The target was the chemotaxis protein CheY, from Archaea: MAKILVVDDSFDDLETIKQVLETKKHEVTVATNGAQALNAAKITNFDLILLDIQMPTLSGYDLIGLLKEKMNGRTKVVFVSIIPRREADLTEVDGFIQKPFSPKAVLEEVGRMLAA

The starting binder was an antibody Fv: VH: EVQLQESGPSLVKPSQTLSLTCSVTGDSVSKLSFSWIRKFPGNKLEYMGYISSSGVTYYHPSLKSRISITRDTSKNQYYLQLNSVTTEDTATYYCASIVLGVWGAGTTVTVSS VL: DIVLTQSPATLSVTPGDSVSLSCRASQSVDQFVHWYQQKSHESPRLLIKYADKLVSGIPSRFSGSGSGTDFTLSINSVETEDFGMYFCQQFLDYPITFGGGTKLEIK

Every structure and binding effect described here was predicted by computation, and none was measured in a laboratory.

Let's begin with H:Y50I+L:Y94W, in CDR-H2 and CDR-L3. (H: and L: mark the binder's heavy and light chains, each numbered sequentially, and target residues have no prefix.) What this pair did to predicted binding was leave it about as it was. H:Y50 had rested against P100, and the shorter isoleucine found no lasting contact. L:Y94 had hydrogen-bonded to the backbone of F101 and packed against F101 and S102, whereas the tryptophan only grazed that loop. New heavy-chain contacts with D9, D12 and E15 may have made up the difference. The starting sequence remained the working design.

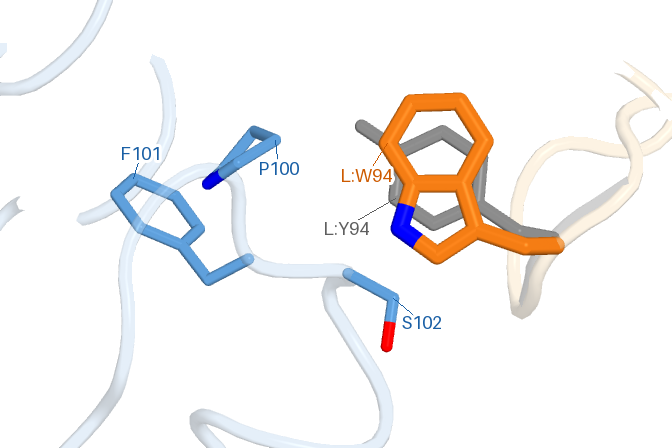
L:Y94W beside P100, F101 and S102, with the old side chain in gray, the new one in orange and the target's residues in blue. Dashes in these pictures mark polar contacts in a single prediction; the discussion ignores those that don't recur across predictions.

Introduced into CDR-H3, H:V99L gave a predicted affinity that was improved. The valine had packed against D12, while the leucine reached F11 and E15 on the same helical stretch. Leucine is longer by a carbon, and that reach probably let it cover the ring of F11 and the nonpolar stem of E15. This variant became the working design.

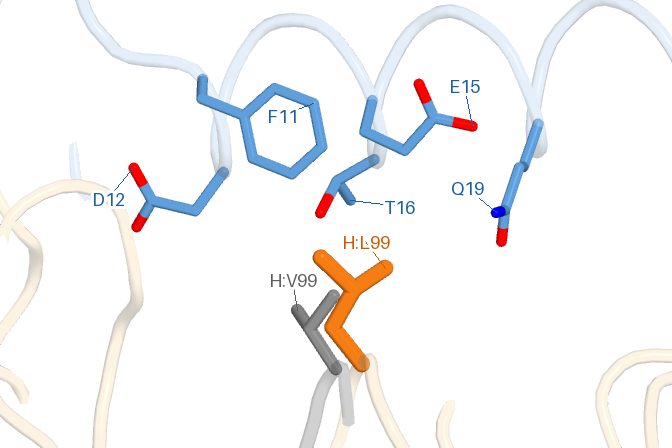
H:V99L with the target's F11, D12, E15, T16 and Q19.

H:K31R, when placed in CDR-H1 of the working design, left computed binding about where it was. Like the lysine, the arginine lay against F11 and made a backbone-to-backbone hydrogen bond with D12. A main-chain bond does not require a particular side chain, which may be why the exchange mattered so little. Elsewhere, L:Y94 lost its contacts with F101 at no evident net cost. The lysine stayed.

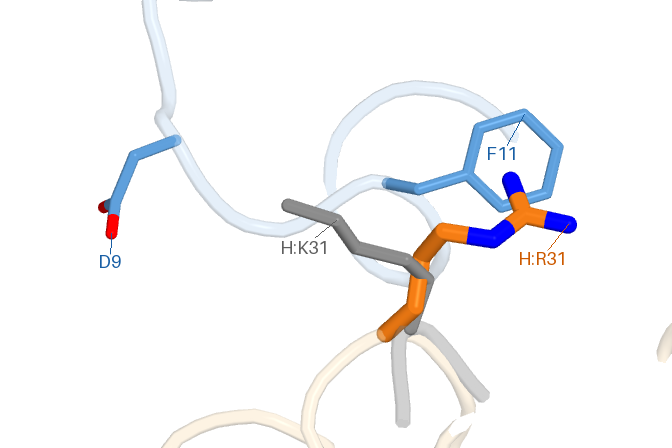
H:K31R near the target's D9 and F11.

What H:S53Y, in CDR-H2, did to modelled binding was weaken it. The serine had hydrogen-bonded to S10 and D12, and the tyrosine held no stable contact with the target. Both residues have a hydroxyl, but tyrosine carries it at the far end of a ring, presumably too far out for these partners. Packing of H:K31 on F11 and of L:Y94 on F101 also disappeared, although H:L32 picked up D12. The mutation was dropped.

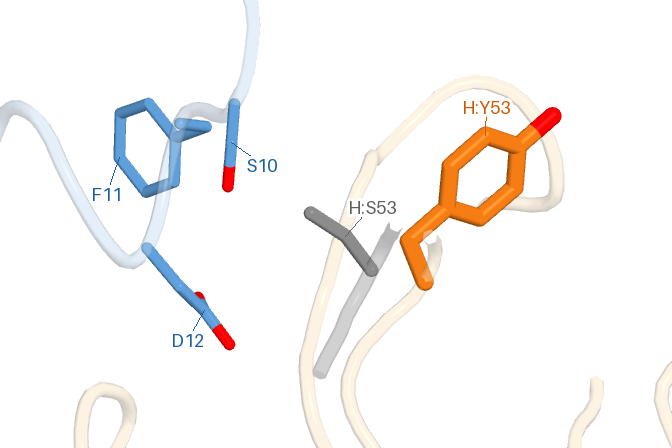
H:S53Y with the target's S10, F11 and D12.

Introduced into CDR-L2, L:Y50F gave an expected affinity that was compromised. The ring still lay against Q19 and T23, but without the hydroxyl it could not hydrogen-bond to Q19. That bond was a plausible part of the cost, though the heavy chain also lost packing on F11 and the bond from H:S53 to D12. The working design kept its tyrosine.

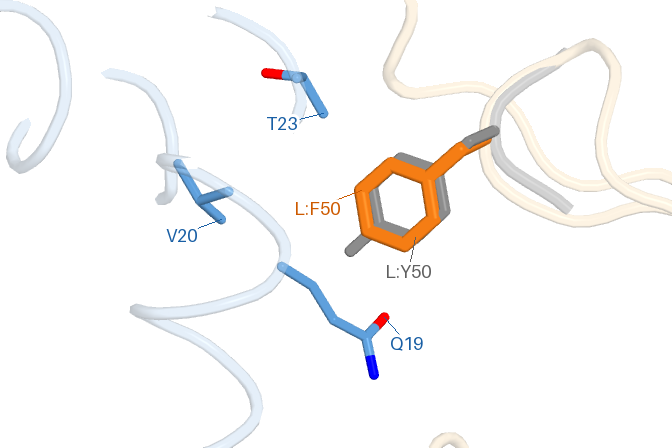
L:Y50F beside the target's Q19, V20 and T23.

H:Y58D, when placed in CDR-H2, shifted predicted binding unfavorably. The tyrosine had packed against P100, which the aspartate hardly reached. Aromatic rings pair well with proline, and a short, charged side chain was probably a poor substitute. The hydrogen bonds from H:S53 to D12 and from L:Y94 to F101 went too, as did the contact of H:V56 with K99. This variant was set aside.

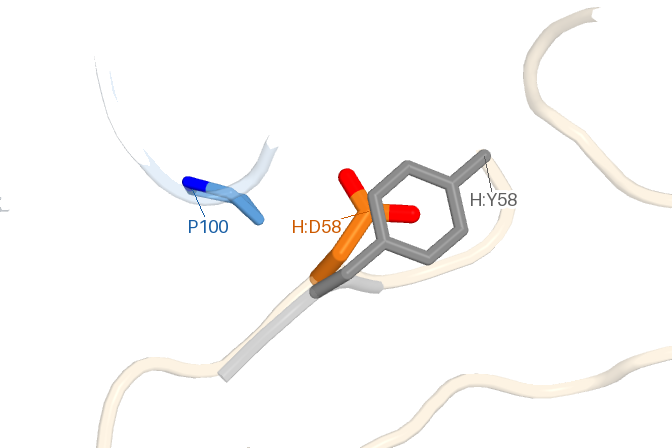
H:Y58D and the target's P100.

What L:Q31E, in CDR-L1, did to computed binding was leave it essentially unchanged. The glutamine had packed against T23 and hydrogen-bonded to its backbone. Glutamate, similar in shape but lacking the amide donor, kept only the packing, so the bond seemed to be worth little. The mutation was not carried forward.

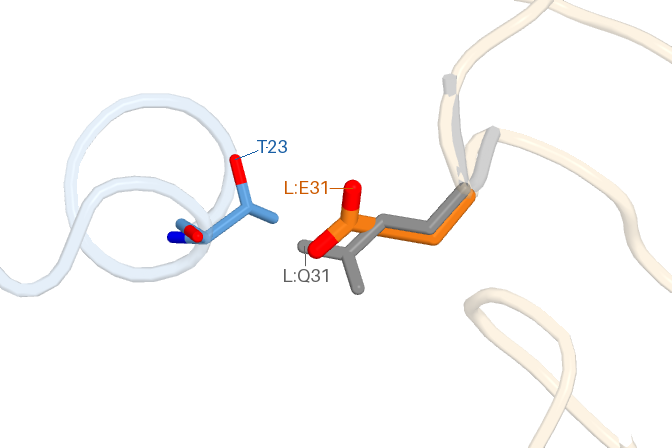
L:Q31E next to the target's T23.

Introduced into CDR-H2, H:Y50F gave a modelled affinity that was conserved. Phenylalanine sat against P100 as tyrosine had, and the loss of some other heavy-chain contacts with D12 and K99 made no clear difference. Recall that the same exchange had been costly at L:Y50, where the hydroxyl had a partner on the target. Here the ring apparently sufficed. The working design did not change.

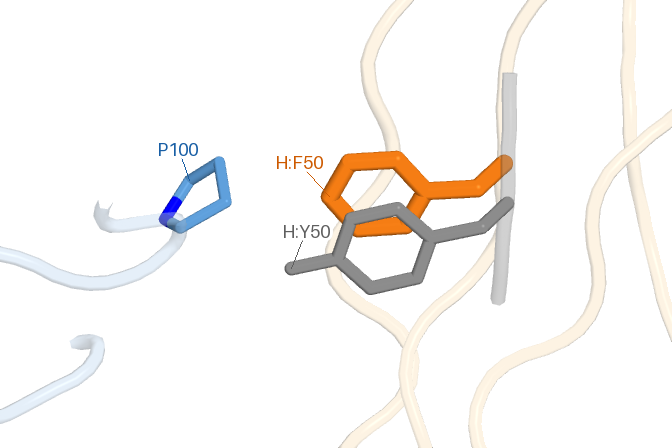
H:Y50F and the target's P100.

H:Y58F, when placed in the same loop, moved predicted binding in the unfavorable direction. Although the ring survived, it now only brushed P100, and the hydrogen bonds from H:S53 to D12 and from L:Y94 to F101 were lost. Together with the aspartate result, this suggested that the position needed the whole tyrosine. Its hydroxyl may have helped to seat the ring, but it showed no bond to the target that would explain the effect. H:Y58 was retained.

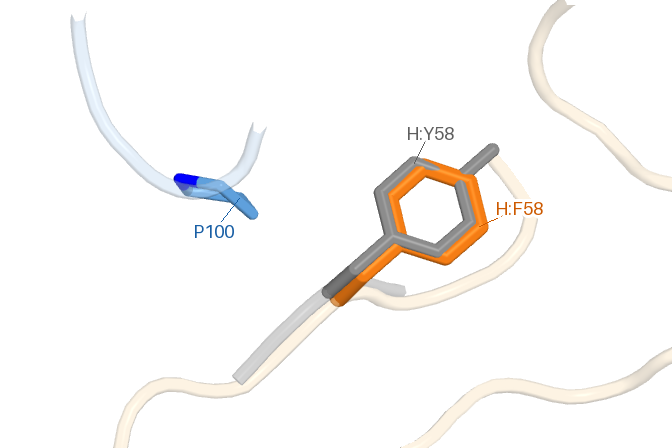
H:Y58F beside the target's P100.

What L:Q31L+L:Y94W, in CDR-L1 and CDR-L3, did to predicted binding was strengthen it. The leucine gave up the hydrogen bond to T23 and made only glancing contact there. The tryptophan, this time, preserved the tyrosine's bond to the F101 backbone and its packing against F101 and S102. A larger ring may have covered that loop better, but the contacts did not clearly explain the gain. Neither mutation was tested alone, and the tryptophan had brought no net benefit alongside H:Y50I, so the credit belonged to the pair. Both entered the working design.

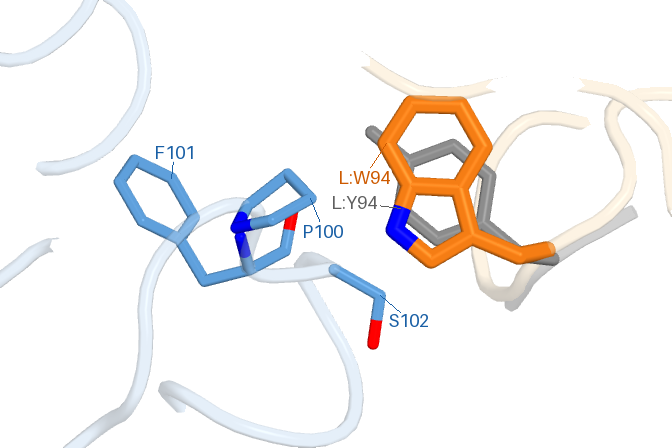
L:Y94W with the target's P100, F101 and S102.

Introduced into CDR-H1 and CDR-L3, H:L32S+L:W94I gave a computed affinity that was severely compromised. H:L32 had packed against F11, whereas the serine merely skimmed D12. The isoleucine still touched S102 but lost both the packing and the hydrogen bond at F101. In addition, H:L99 came away from F11, and L:D93 lost its bond to S102. Uncovering both of these target phenylalanines probably did the damage, though the share of each mutation was unknown. Neither was kept.

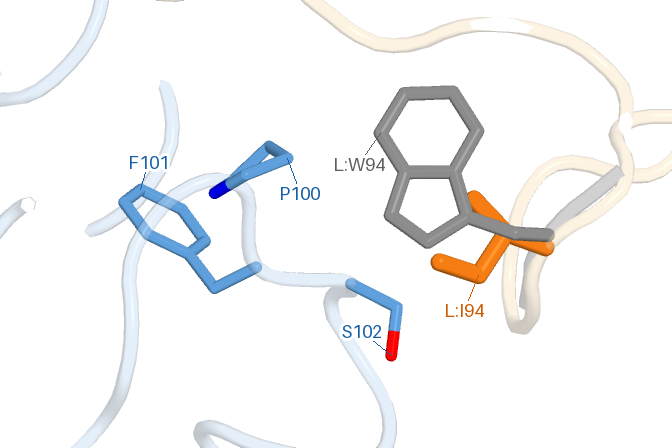
L:W94I with the target's P100, F101 and S102.

L:F91Y, when placed in CDR-L3, shifted modelled binding sharply for the worse. Both rings packed against P103, so the contacts offered no explanation. One possibility was that the added hydroxyl landed in a tight, nonpolar space with nothing to bond to. The phenylalanine stayed.

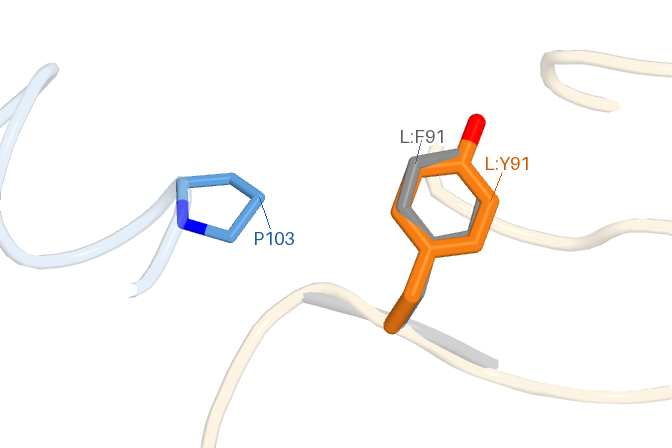
L:F91Y beside the target's P103.

What H:S33D, in CDR-H1, did to expected binding was leave it much as it had been. The serine had packed against D12 and hydrogen-bonded to it. The aspartate kept the packing and bonded through its backbone, but it brought a negative charge close to D12 and D13. H:K31 gained a main-chain bond to F11, while contacts with S10, K99 and Q19 were lost elsewhere. You might have anticipated a penalty, and perhaps the backbone bonds offset one. The variant was not adopted.

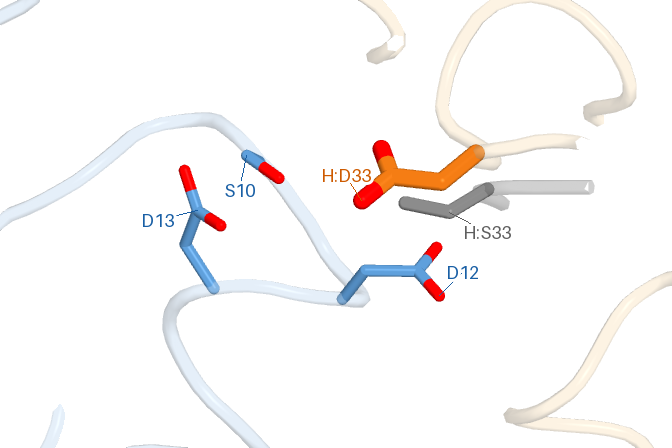
H:S33D with the target's S10, D12 and D13.

Introduced at the same position, H:S33A gave a predicted affinity that was improved. Alanine gave up the serine's hydrogen bond but still packed against D12. Meanwhile H:S53 gained a backbone hydrogen bond to D12, and H:L99 lost its contact with that residue. Since aspartate had also been tolerated, the serine hydroxyl looked dispensable, and a plain methyl group may have let D12 settle against CDR-H2. The alanine joined the working design.

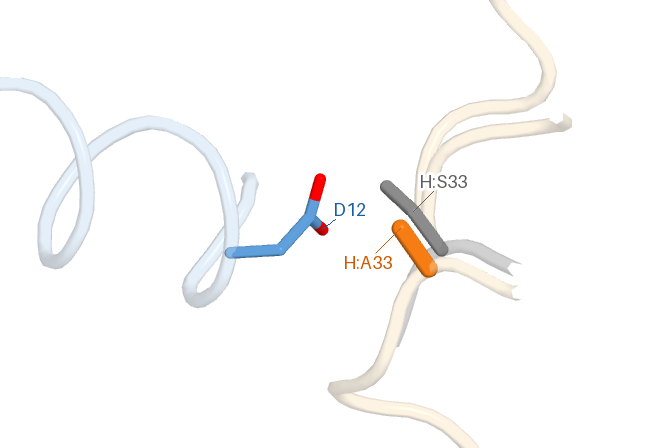
H:S33A next to the target's D12.

L:F91P, when placed in CDR-L3 of that design, caused a large unfavorable shift in computed binding. The phenylalanine had been in only light contact with P103, and the proline variant could not be positioned reliably on the target, so there were no new contacts to interpret. Proline removes the aromatic ring and constrains the backbone. Given that tyrosine had also fared badly, the phenylalanine may have supported the loop's shape through a close fit. The mutation was discarded.

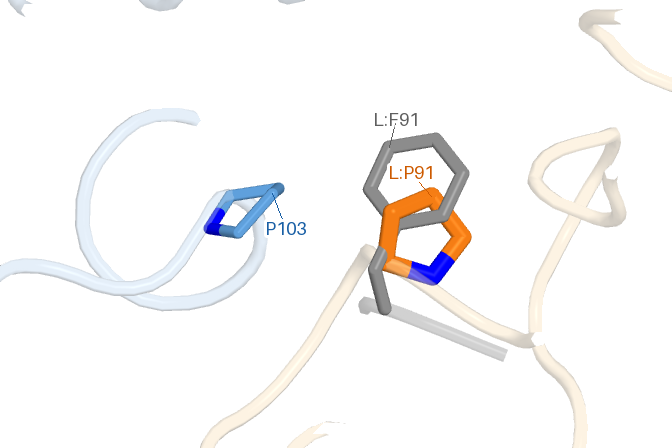
L:F91P near the target's P103, with the variant laid onto the earlier design's pose.

What H:K31R+L:F91P, in CDR-H1 and CDR-L3, did to predicted binding was weaken it greatly. The arginine kept the main-chain bond to D12 and traded packing on F11 for a hydrogen bond to the backbone of D9. The proline, like the phenylalanine, only grazed P103. L:K49 gained a bond to Q19, and H:S53 lost its backbone bond to D12. These exchanges hardly accounted for so large a drop, but the single mutations pointed to the proline: it had been very harmful alone, whereas the arginine had been neutral in an earlier working design. The pair was dropped.

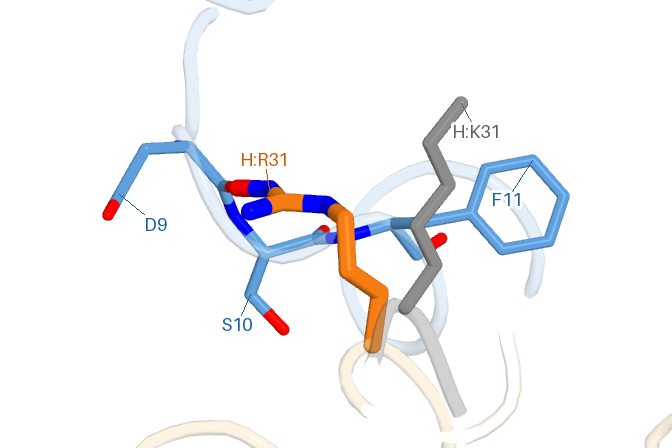
H:K31R with the target's D9, S10 and F11.

Introduced into CDR-L1, L:F32I gave a modelled affinity that was reduced. The phenylalanine had bridged two helical stretches, touching V20 and T23 on one and P103 and L107 on the other. Isoleucine made only faint contact with T23 and P103, so hydrophobicity without the ring's breadth was apparently not enough. H:S53 also lost its bonds to D12 and L:L92 its contact with P103, and new packing elsewhere on F11, D12 and T23 did not compensate. The phenylalanine was kept.

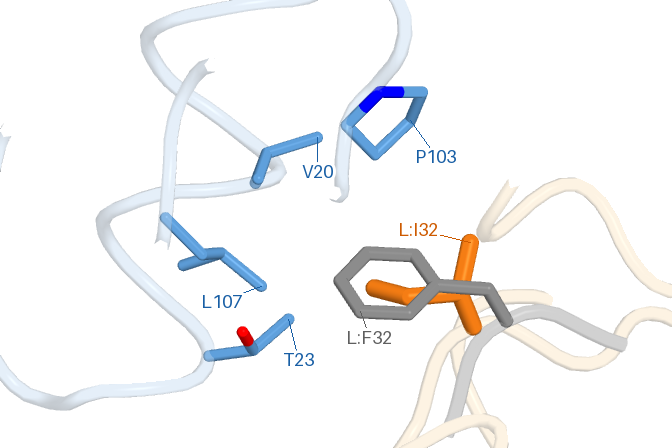
L:F32I with the target's V20, T23, P103 and L107.

That brings us to the best design, which carried H:S33A+H:V99L+L:Q31L+L:Y94W and was predicted to bind far better than the starting one: VH: EVQLQESGPSLVKPSQTLSLTCSVTGDSVSKLAFSWIRKFPGNKLEYMGYISSSGVTYYHPSLKSRISITRDTSKNQYYLQLNSVTTEDTATYYCASILLGVWGAGTTVTVSS VL: DIVLTQSPATLSVTPGDSVSLSCRASQSVDLFVHWYQQKSHESPRLLIKYADKLVSGIPSRFSGSGSGTDFTLSINSVETEDFGMYFCQQFLDWPITFGGGTKLEIK

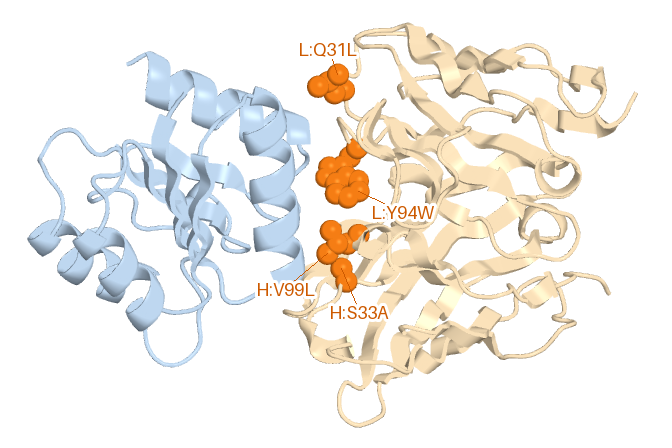
The whole final complex, with the target in pale blue, the binder in pale orange and the side chains that differ from the start as orange spheres.

So what did this target want from a binder? Around S10, F11, D12 and E15, the predictions favored small residues beside D12, namely alanine at H:33 and a hydrogen-bonding serine at H:53, with a leucine at H:99 long enough to reach F11 and E15. Either lysine or arginine supplied the main-chain bond from H:31. At P100 they favored tyrosine at H:58 and accepted tyrosine or phenylalanine at H:50, with H:V56 packing alongside.

On the light chain, the predictions favored aromatic residues: phenylalanine at L:32 to span the helices, tyrosine at L:50 to bond with Q19, phenylalanine at L:91, and a ring at L:94 against F101 and S102, best as tryptophan paired with leucine at L:31. The final interface also included salt bridges from L:D30 to K24 and from L:D93 to K104, and a main-chain bond from L:L92 to K104, although no variant tested those positions.

The predictions argued against a bulky ring at H:53, removing the hydroxyl at H:58 or L:50, aspartate at H:58, isoleucine at L:32, shrinking H:32 and L:94 together, and tyrosine or proline at L:91. Even a single hydroxyl had to be judged by its position, since the predictions were indifferent to it at H:50, favored it at H:58 and L:50, and strongly disfavored it at L:91.